Substitutions in an antibody Fv directed at a Bradyrhizobium acyl carrier protein

Target sequence: MTDVRQGIVDIIKKVVKSASPVGQDADKSLLAGDLDSLDFASVLMAIEDEFDVSLQDVEIDDINTINKLADHVVRTKKTN

Starting Fv: VH: QVQLVQSGAEVKKPGASVKLSCKASGYGFPTLAANWVRQAPGQGLEWIGRIRPLFGKASYAQKFQGRATLTADESTSTAYMELSSLRSEDTAVYFCARADESGLFRTLEYWGQGTLVTVSS VL: DIQMTQSPSSLSASVGDRVTITCRASQSVSKYLNWYQQKPGKAPKLLIYAASNLASGVPSRFSGSGSGTDFTLTISSLQPEDFATYYCQQDYKSKYTFGQGTKVEIK

Predicted structure:
Amino acid sequence: MTDVRQGIVDIIKKVVKSASPVGQDADKSLLAGDLDSLDFASVLMAIEDEFDVSLQDVEIDDINTINKLADHVVRTKKTN
Amino acid sequence: QVQLVQSGAEVKKPGASVKLSCKASGYGFPTLAANWVRQAPGQGLEWIGRIRPLFGKASYAQKFQGRATLTADESTSTAYMELSSLRSEDTAVYFCARADESGLFRTLEYWGQGTLVTVSS
Amino acid sequence: DIQMTQSPSSLSASVGDRVTITCRASQSVSKYLNWYQQKPGKAPKLLIYAASNLASGVPSRFSGSGSGTDFTLTISSLQPEDFATYYCQQDYKSKYTFGQGTKVEIK
């Protein structure tokens, strides 16, 4: 969990152009100002590559925060 | 206009390594993946792996894990594929391919011209 | 890795024939299956993405269908320029895999 969450935060930080404190609110929607939709897609694909998971059939509302993403990645890795 | 230009043909002996390049022009090199696909003579297509240059991490097909190394240089918009411990069955045309921004950046829309690598004793 | 199996390995058909090629995945890939055409000496060309969507510039005689594990590429009226090898490929999992290919020969 901690490694997955930190990996997600690190990926997001590479895309976010501002000095914004990414990861301070892990329940904040990533689409509510941190990322536009193109950057969000890039983050998702980088997460898929990093953790060898698929996020394609997942509803955006189920993966639109750092905590939701981390939970989904952990569940998906355990069933693979 | 997207173009992928690959390095020239290589002839190697078994046990050597080869490093191929794929220079991109026309758009978004750092954020979009570079995929590598090979095709042995008379055979089908085989995905080797992918790198996303902005993130620096690569994914590999299981068959190539430990032998293939994918890297990228953002300053030159160039992706690289190195294959070590070459064997005669590694003789193939090696393609680089990149996605378009449509289709969630996953499809292999743009392809390089291919690089022939010949491994012979 | 997900295995992709195409059928048939090769076929011969006449101009105007309807041609059907199938692809079976070893586990569900949802709708995330692509089709490519490759002519000798050339890089592959994307025909169909996400099972049924035509790529830009692809003639409407090409169509794709299926989901889960079983997929079909159809050429409704074969033309001389359709002589090529066709590959399916899944992009559902991050580690892509291709089918072994189907060679289509024109009589």

The site combines helical residues (I11, K14, V15 and much of L38 to E50) with a loop carrying D52, S54, Q56 and D57. The heavy chain mainly covers the helices, and the light chain the loop. Antibody residues are labelled heavy or light and numbered sequentially along each chain; unlabelled residues are the target's. All structures and binding effects here are computed, not observed. Each candidate is compared with the parent, the best design up to that point.

Candidate 1. Heavy F55V/light Y32D is predicted to destabilize binding severely. In the parent, heavy F55 (CDR-H2) lies against I11, K14, V15 and A46, while light Y32 (CDR-L1) packs and hydrogen-bonds with Q56 and D57. The candidate has no reliable pose. Valine may cover too little surface, and aspartate may repel D57.

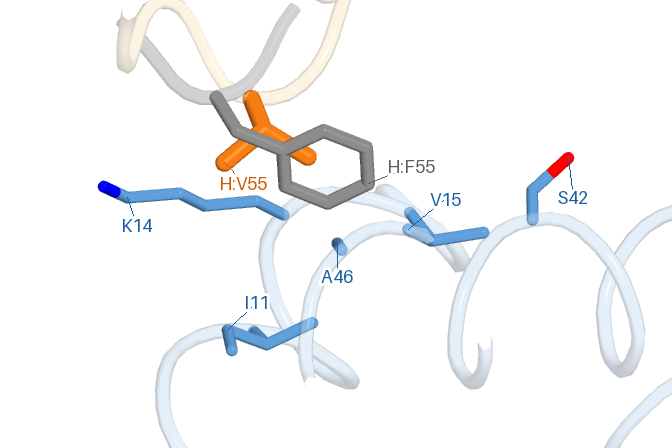
Heavy F55V near target I11, K14, V15, S42 and A46, with the old side chain gray, the new orange and target residues blue. Dashes in these pictures mark polar contacts in a single prediction; the description keeps to bonds found in a majority of the models.

Candidate 2. The modelled grip of heavy R106F/light Y32P is far looser than the parent's. Heavy R106 (CDR-H3) touches M45 and Q56 and forms a salt bridge with E48, which phenylalanine cannot do. Proline lacks the aromatic ring of light Y32. The complex cannot be placed with confidence, so these explanations are tentative.

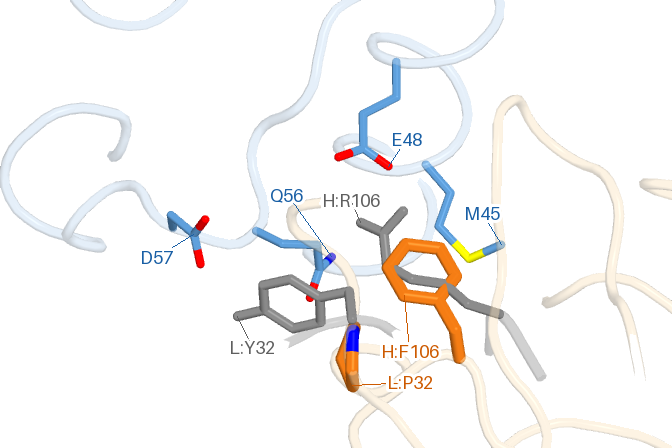
Heavy R106F/light Y32P with target M45, E48, Q56 and D57.

Candidate 3. Carrying heavy L54F/light Y92D, the computed complex appears much less stable. Heavy L54 only grazes K14 and V15, whereas light Y92 (CDR-L3) rests on S54 and makes backbone hydrogen bonds to S54 and Q56. No dependable pose emerges. Negative charge beside the acidic loop is a plausible cause, as is crowding by phenylalanine.

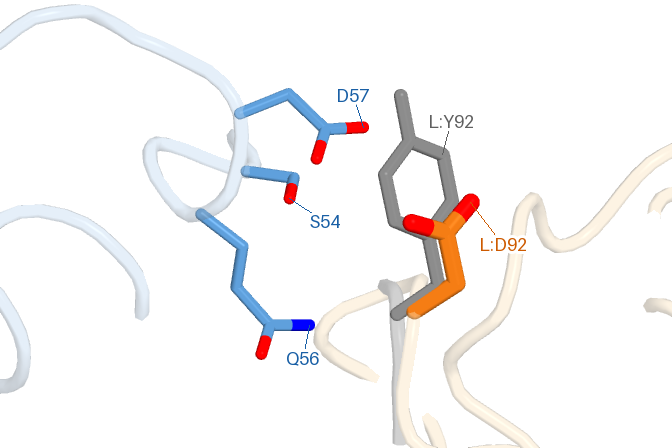
Light Y92D with target S54, Q56 and D57.

Candidate 4. With heavy R106G/light Y32S in place, predicted binding falls sharply. The pose is again uncertain, but both replacements are small and probably forfeit the E48 salt bridge and the packing around Q56. The starting Fv remains the parent.

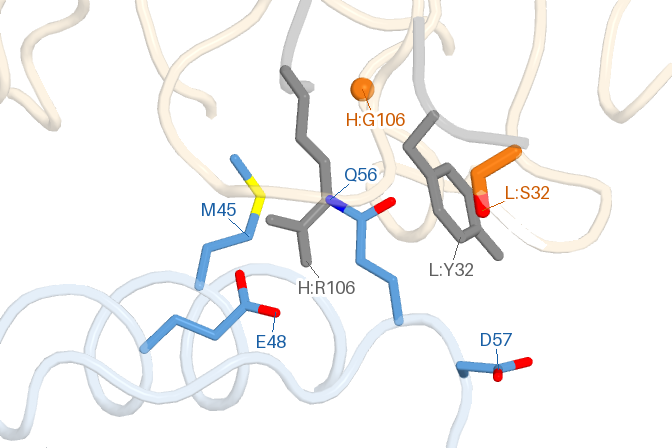
Heavy R106G/light Y32S with target M45, E48, Q56 and D57.

Candidate 5. For heavy R52I/L54V, the prediction is a gain of affinity. Heavy I52 keeps the arginine's contacts with M45 and A46 but gives up its salt bridge to D49. Heavy V54 now packs against K14 and V15, and heavy F55 reaches V43. Closer nonpolar packing may outweigh the lost charge pair, especially as heavy R50 also pairs with D49. This candidate becomes the parent.

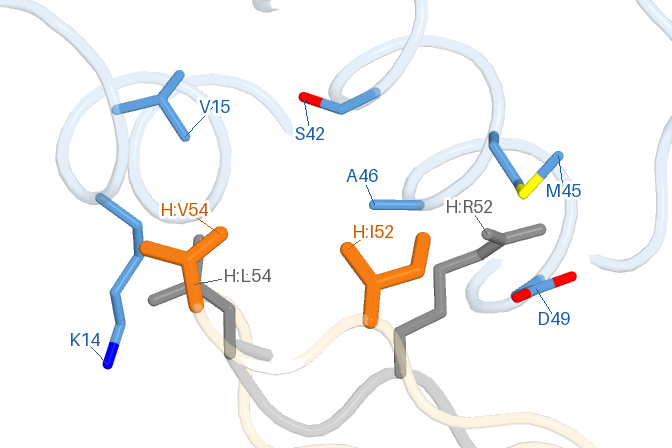
Heavy R52I/L54V with target K14, V15, S42, M45, A46 and D49.

Candidate 6. Heavy I52Y/E101F is a predicted setback. Heavy Y52 retains M45 and hydrogen-bonds to D49 but leaves A46, and heavy V54 loses its packing on K14. Heavy F101 (CDR-H3) settles against L38, which the glutamate only brushed. The new contacts apparently do not repay a poorer fit along the helices.

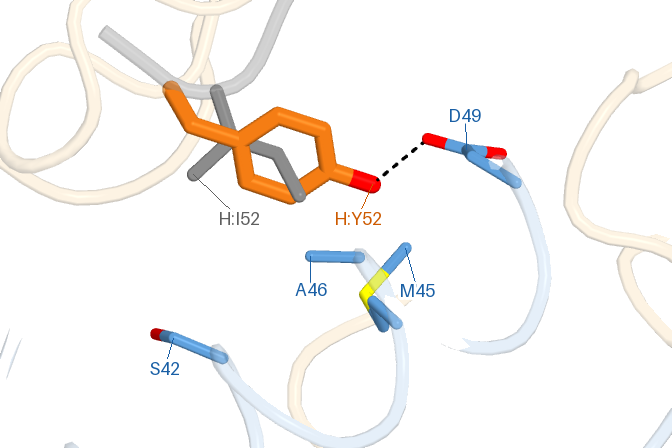
Heavy I52Y with target S42, M45, A46 and D49.

Candidate 7. Heavy T31I/F55M is predicted to stabilize binding. Heavy residue 31 (CDR-H1) trades packing on S42 for packing on L38 and a backbone hydrogen bond to S42. Heavy M55 keeps I11, K14 and A46, releases V15, S42 and V43, and adds a backbone hydrogen bond to K14. Isoleucine suits the nonpolar L38, and flexible methionine may let the backbone settle, though their contributions cannot be separated. Both are carried forward.

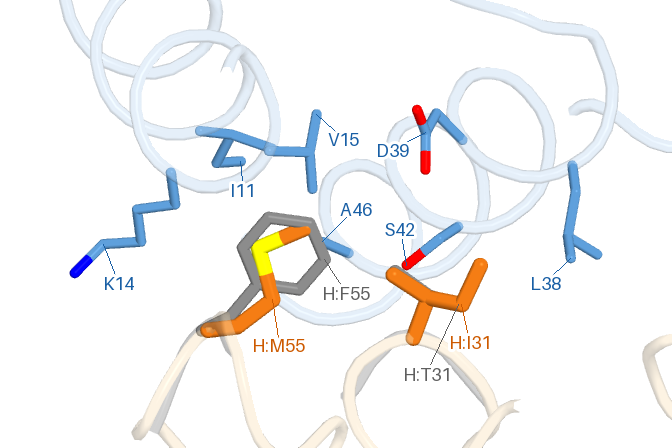
Heavy T31I/F55M with target I11, K14, V15, L38, D39, S42 and A46.

Candidate 8. Heavy I52T/R106L is expected to hold the target far more loosely than the parent does. Threonine offers M45 and A46 less nonpolar surface, and leucine can neither pair with E48 nor supply the arginine's hydrogen bond to Q56. Without a trustworthy pose, either could be responsible.

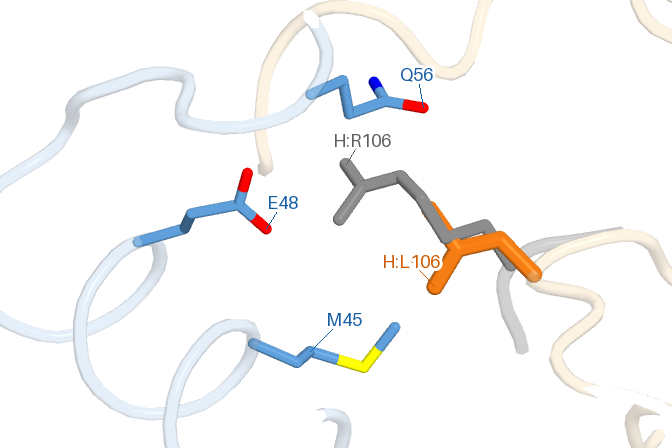
Heavy R106L, laid onto the parent's pose, with target M45, E48 and Q56.

Candidate 9. With heavy M55S/light Y32L, the modelled complex looks much less stable. Heavy S55 loses I11 and only skims K14, V15 and A46. Light L32 still packs against Q56 and D57 but without hydrogen bonds, and the backbone bonds from light D91 and light Y92 to Q56 also disappear. Both ends of the interface seem to loosen.

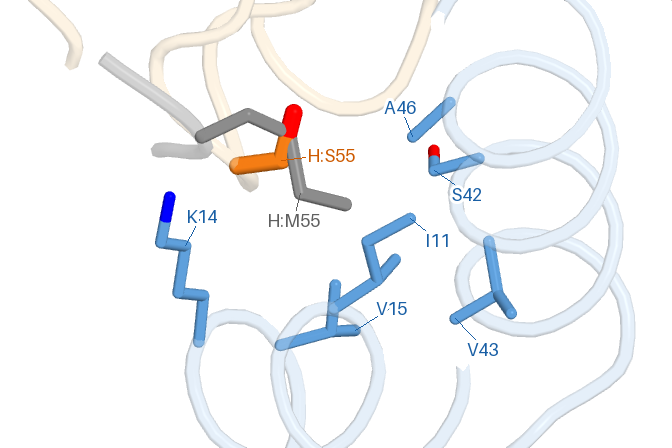
Heavy M55S with target I11, K14, V15, S42, V43 and A46.

Candidate 10. Predicted binding rises with heavy L32I/F105L. Heavy L105 (CDR-H3) retains the phenylalanine's contacts with L38 and A41 and adds S42, suggesting that leucine fits this helix more closely. Heavy residue 32 goes from grazing L38 to making no persistent contact, so any contribution from it is probably indirect. The pair enters the parent.

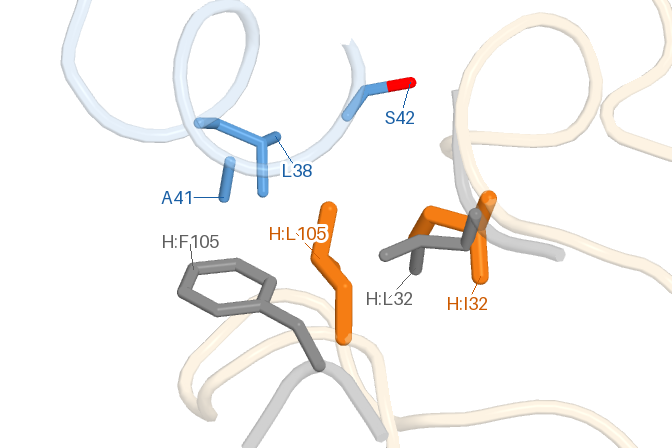
Heavy L32I/F105L with target L38, A41 and S42.

Candidate 11. Heavy R50D/E101T gives a large predicted loss of affinity. Heavy R50 (CDR-H2) lies against M45 and forms a salt bridge with D49; aspartate instead puts a like charge beside D49. Heavy R106 also loses Q56. Repulsion is the likeliest explanation, and the new packing of heavy T101 on L38 does not rescue the candidate.

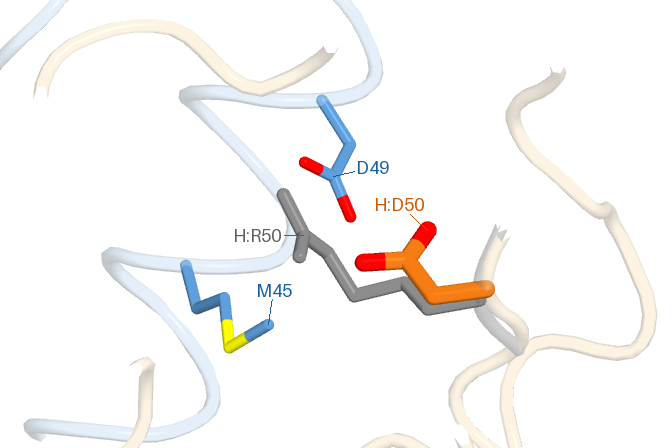
Heavy R50D with target M45 and D49.

Candidate 12. Heavy E101Y/light Y92N is computed to be a step backward. Heavy Y101 gains packing on L38 and a hydrogen bond to S37. Light N92 keeps the backbone bond to S54 but loses the one to Q56, along with the packing on S54. The tyrosine ring may help hold this stretch of backbone against the target loop.

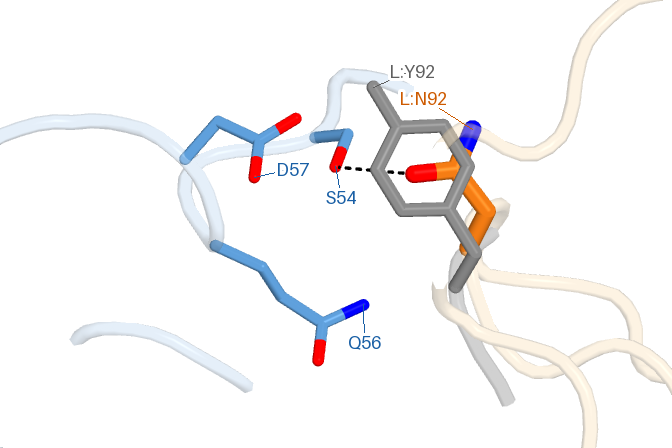
Light Y92N with target S54, Q56 and D57.

Candidate 13. Heavy R50K/light Y32F is predicted to be roughly neutral for binding. Heavy K50 preserves the M45 contact and D49 salt bridge. Light F32 still packs against Q56 and D57, although the tyrosine's hydrogen bonds are gone. Positive charge at the first position and an aromatic ring at the second appear sufficient. The parent is retained.

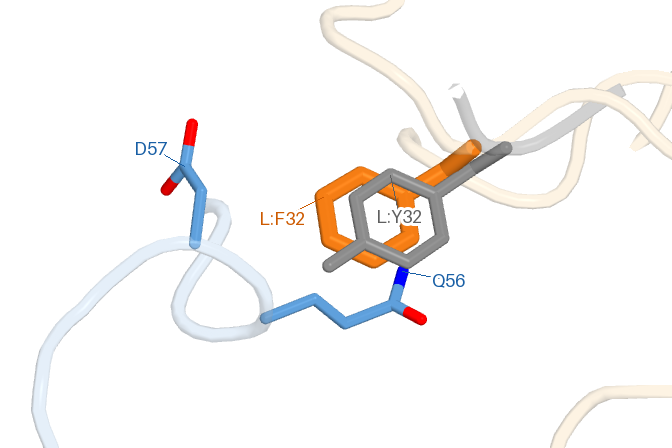
Light Y32F with target Q56 and D57.

Candidate 14. The predicted grip of heavy I52T/light Y92R is far weaker. Heavy T52 exchanges packing on M45 and A46 for a hydrogen bond to D49. Light R92 loses the backbone bonds to S54 and Q56 and makes only glancing contact with D52, V53, S54 and T76. Added positive charge seems no substitute for fit, even beside an acidic loop.

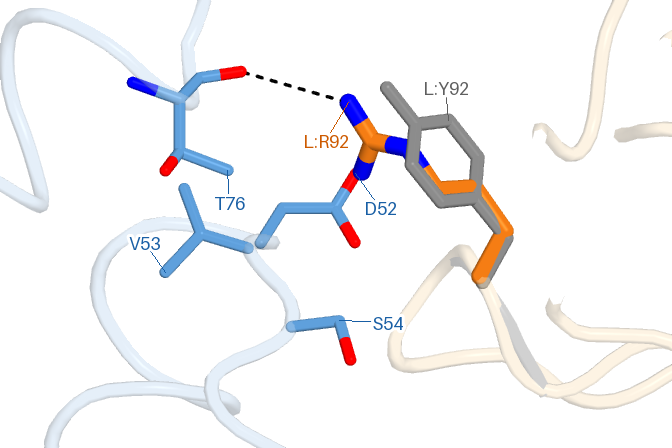
Light Y92R with target D52, V53, S54 and T76, the parent laid onto the candidate's pose.

Candidate 15. Carrying heavy I52V/V54P, the complex is computed to be much less stable. Heavy V52 touches S42 and M45 but no longer A46, and heavy P54 packs against V15. Heavy I31 loses both L38 and S42. The shorter side chain or the rigid proline may reseat CDR-H2 and displace the neighboring CDR-H1.

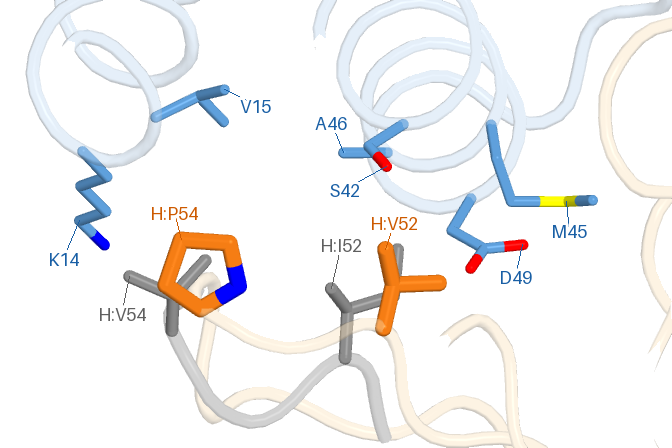
Heavy I52V/V54P with target K14, V15, S42, M45, A46 and D49.

The best design is candidate 10, which carries heavy T31I/L32I/R52I/L54V/F55M/F105L and an unchanged light chain. Its interface is modelled with confidence, and it is predicted to bind far better than the starting Fv.

Final Fv: VH: QVQLVQSGAEVKKPGASVKLSCKASGYGFPIIAANWVRQAPGQGLEWIGRIIPVMGKASYAQKFQGRATLTADESTSTAYMELSSLRSEDTAVYFCARADESGLLRTLEYWGQGTLVTVSS VL: DIQMTQSPSSLSASVGDRVTITCRASQSVSKYLNWYQQKPGKAPKLLIYAASNLASGVPSRFSGSGSGTDFTLTISSLQPEDFATYYCQQDYKSKYTFGQGTKVEIK

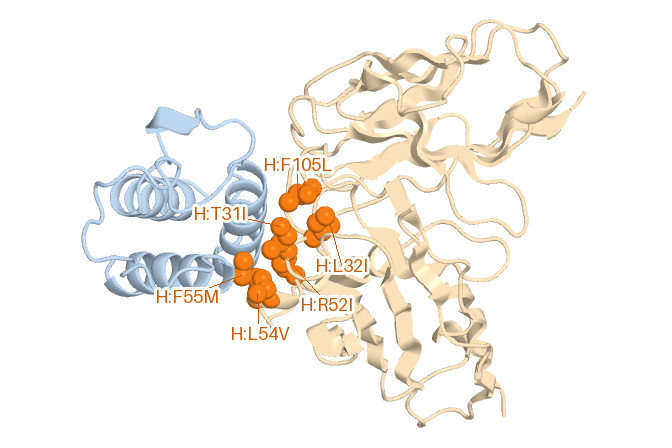
The final complex, with the target pale blue, the Fv pale orange and side chains that differ from the start as orange spheres.

Because substitutions were always tested in pairs, preferences at single positions are inferences. On the helices, the predictions favor well-fitted nonpolar side chains: heavy I31 and heavy L105 at L38 and S42, heavy I52 over M45 and A46, and heavy M55, beside heavy V54, reaching I11 and K14. On the acidic residues they favor positive partners: arginine or lysine at heavy 50 for D49, heavy R106 for E48, and heavy K57, which is never varied, for E50. Along the S54 to D57 loop they favor tyrosine or phenylalanine at light 32 and tyrosine at light 92, with the backbone hydrogen bonds of CDR-L3 intact.

The predictions disfavor aspartate near D49 or the acidic loop, small side chains at heavy 55, removal of heavy R106, and nonaromatic residues at light 32 or light 92. Tyrosine, threonine and valine at heavy 52, and added L38 contact from heavy 101, occur only in candidates predicted to bind less well than their parents.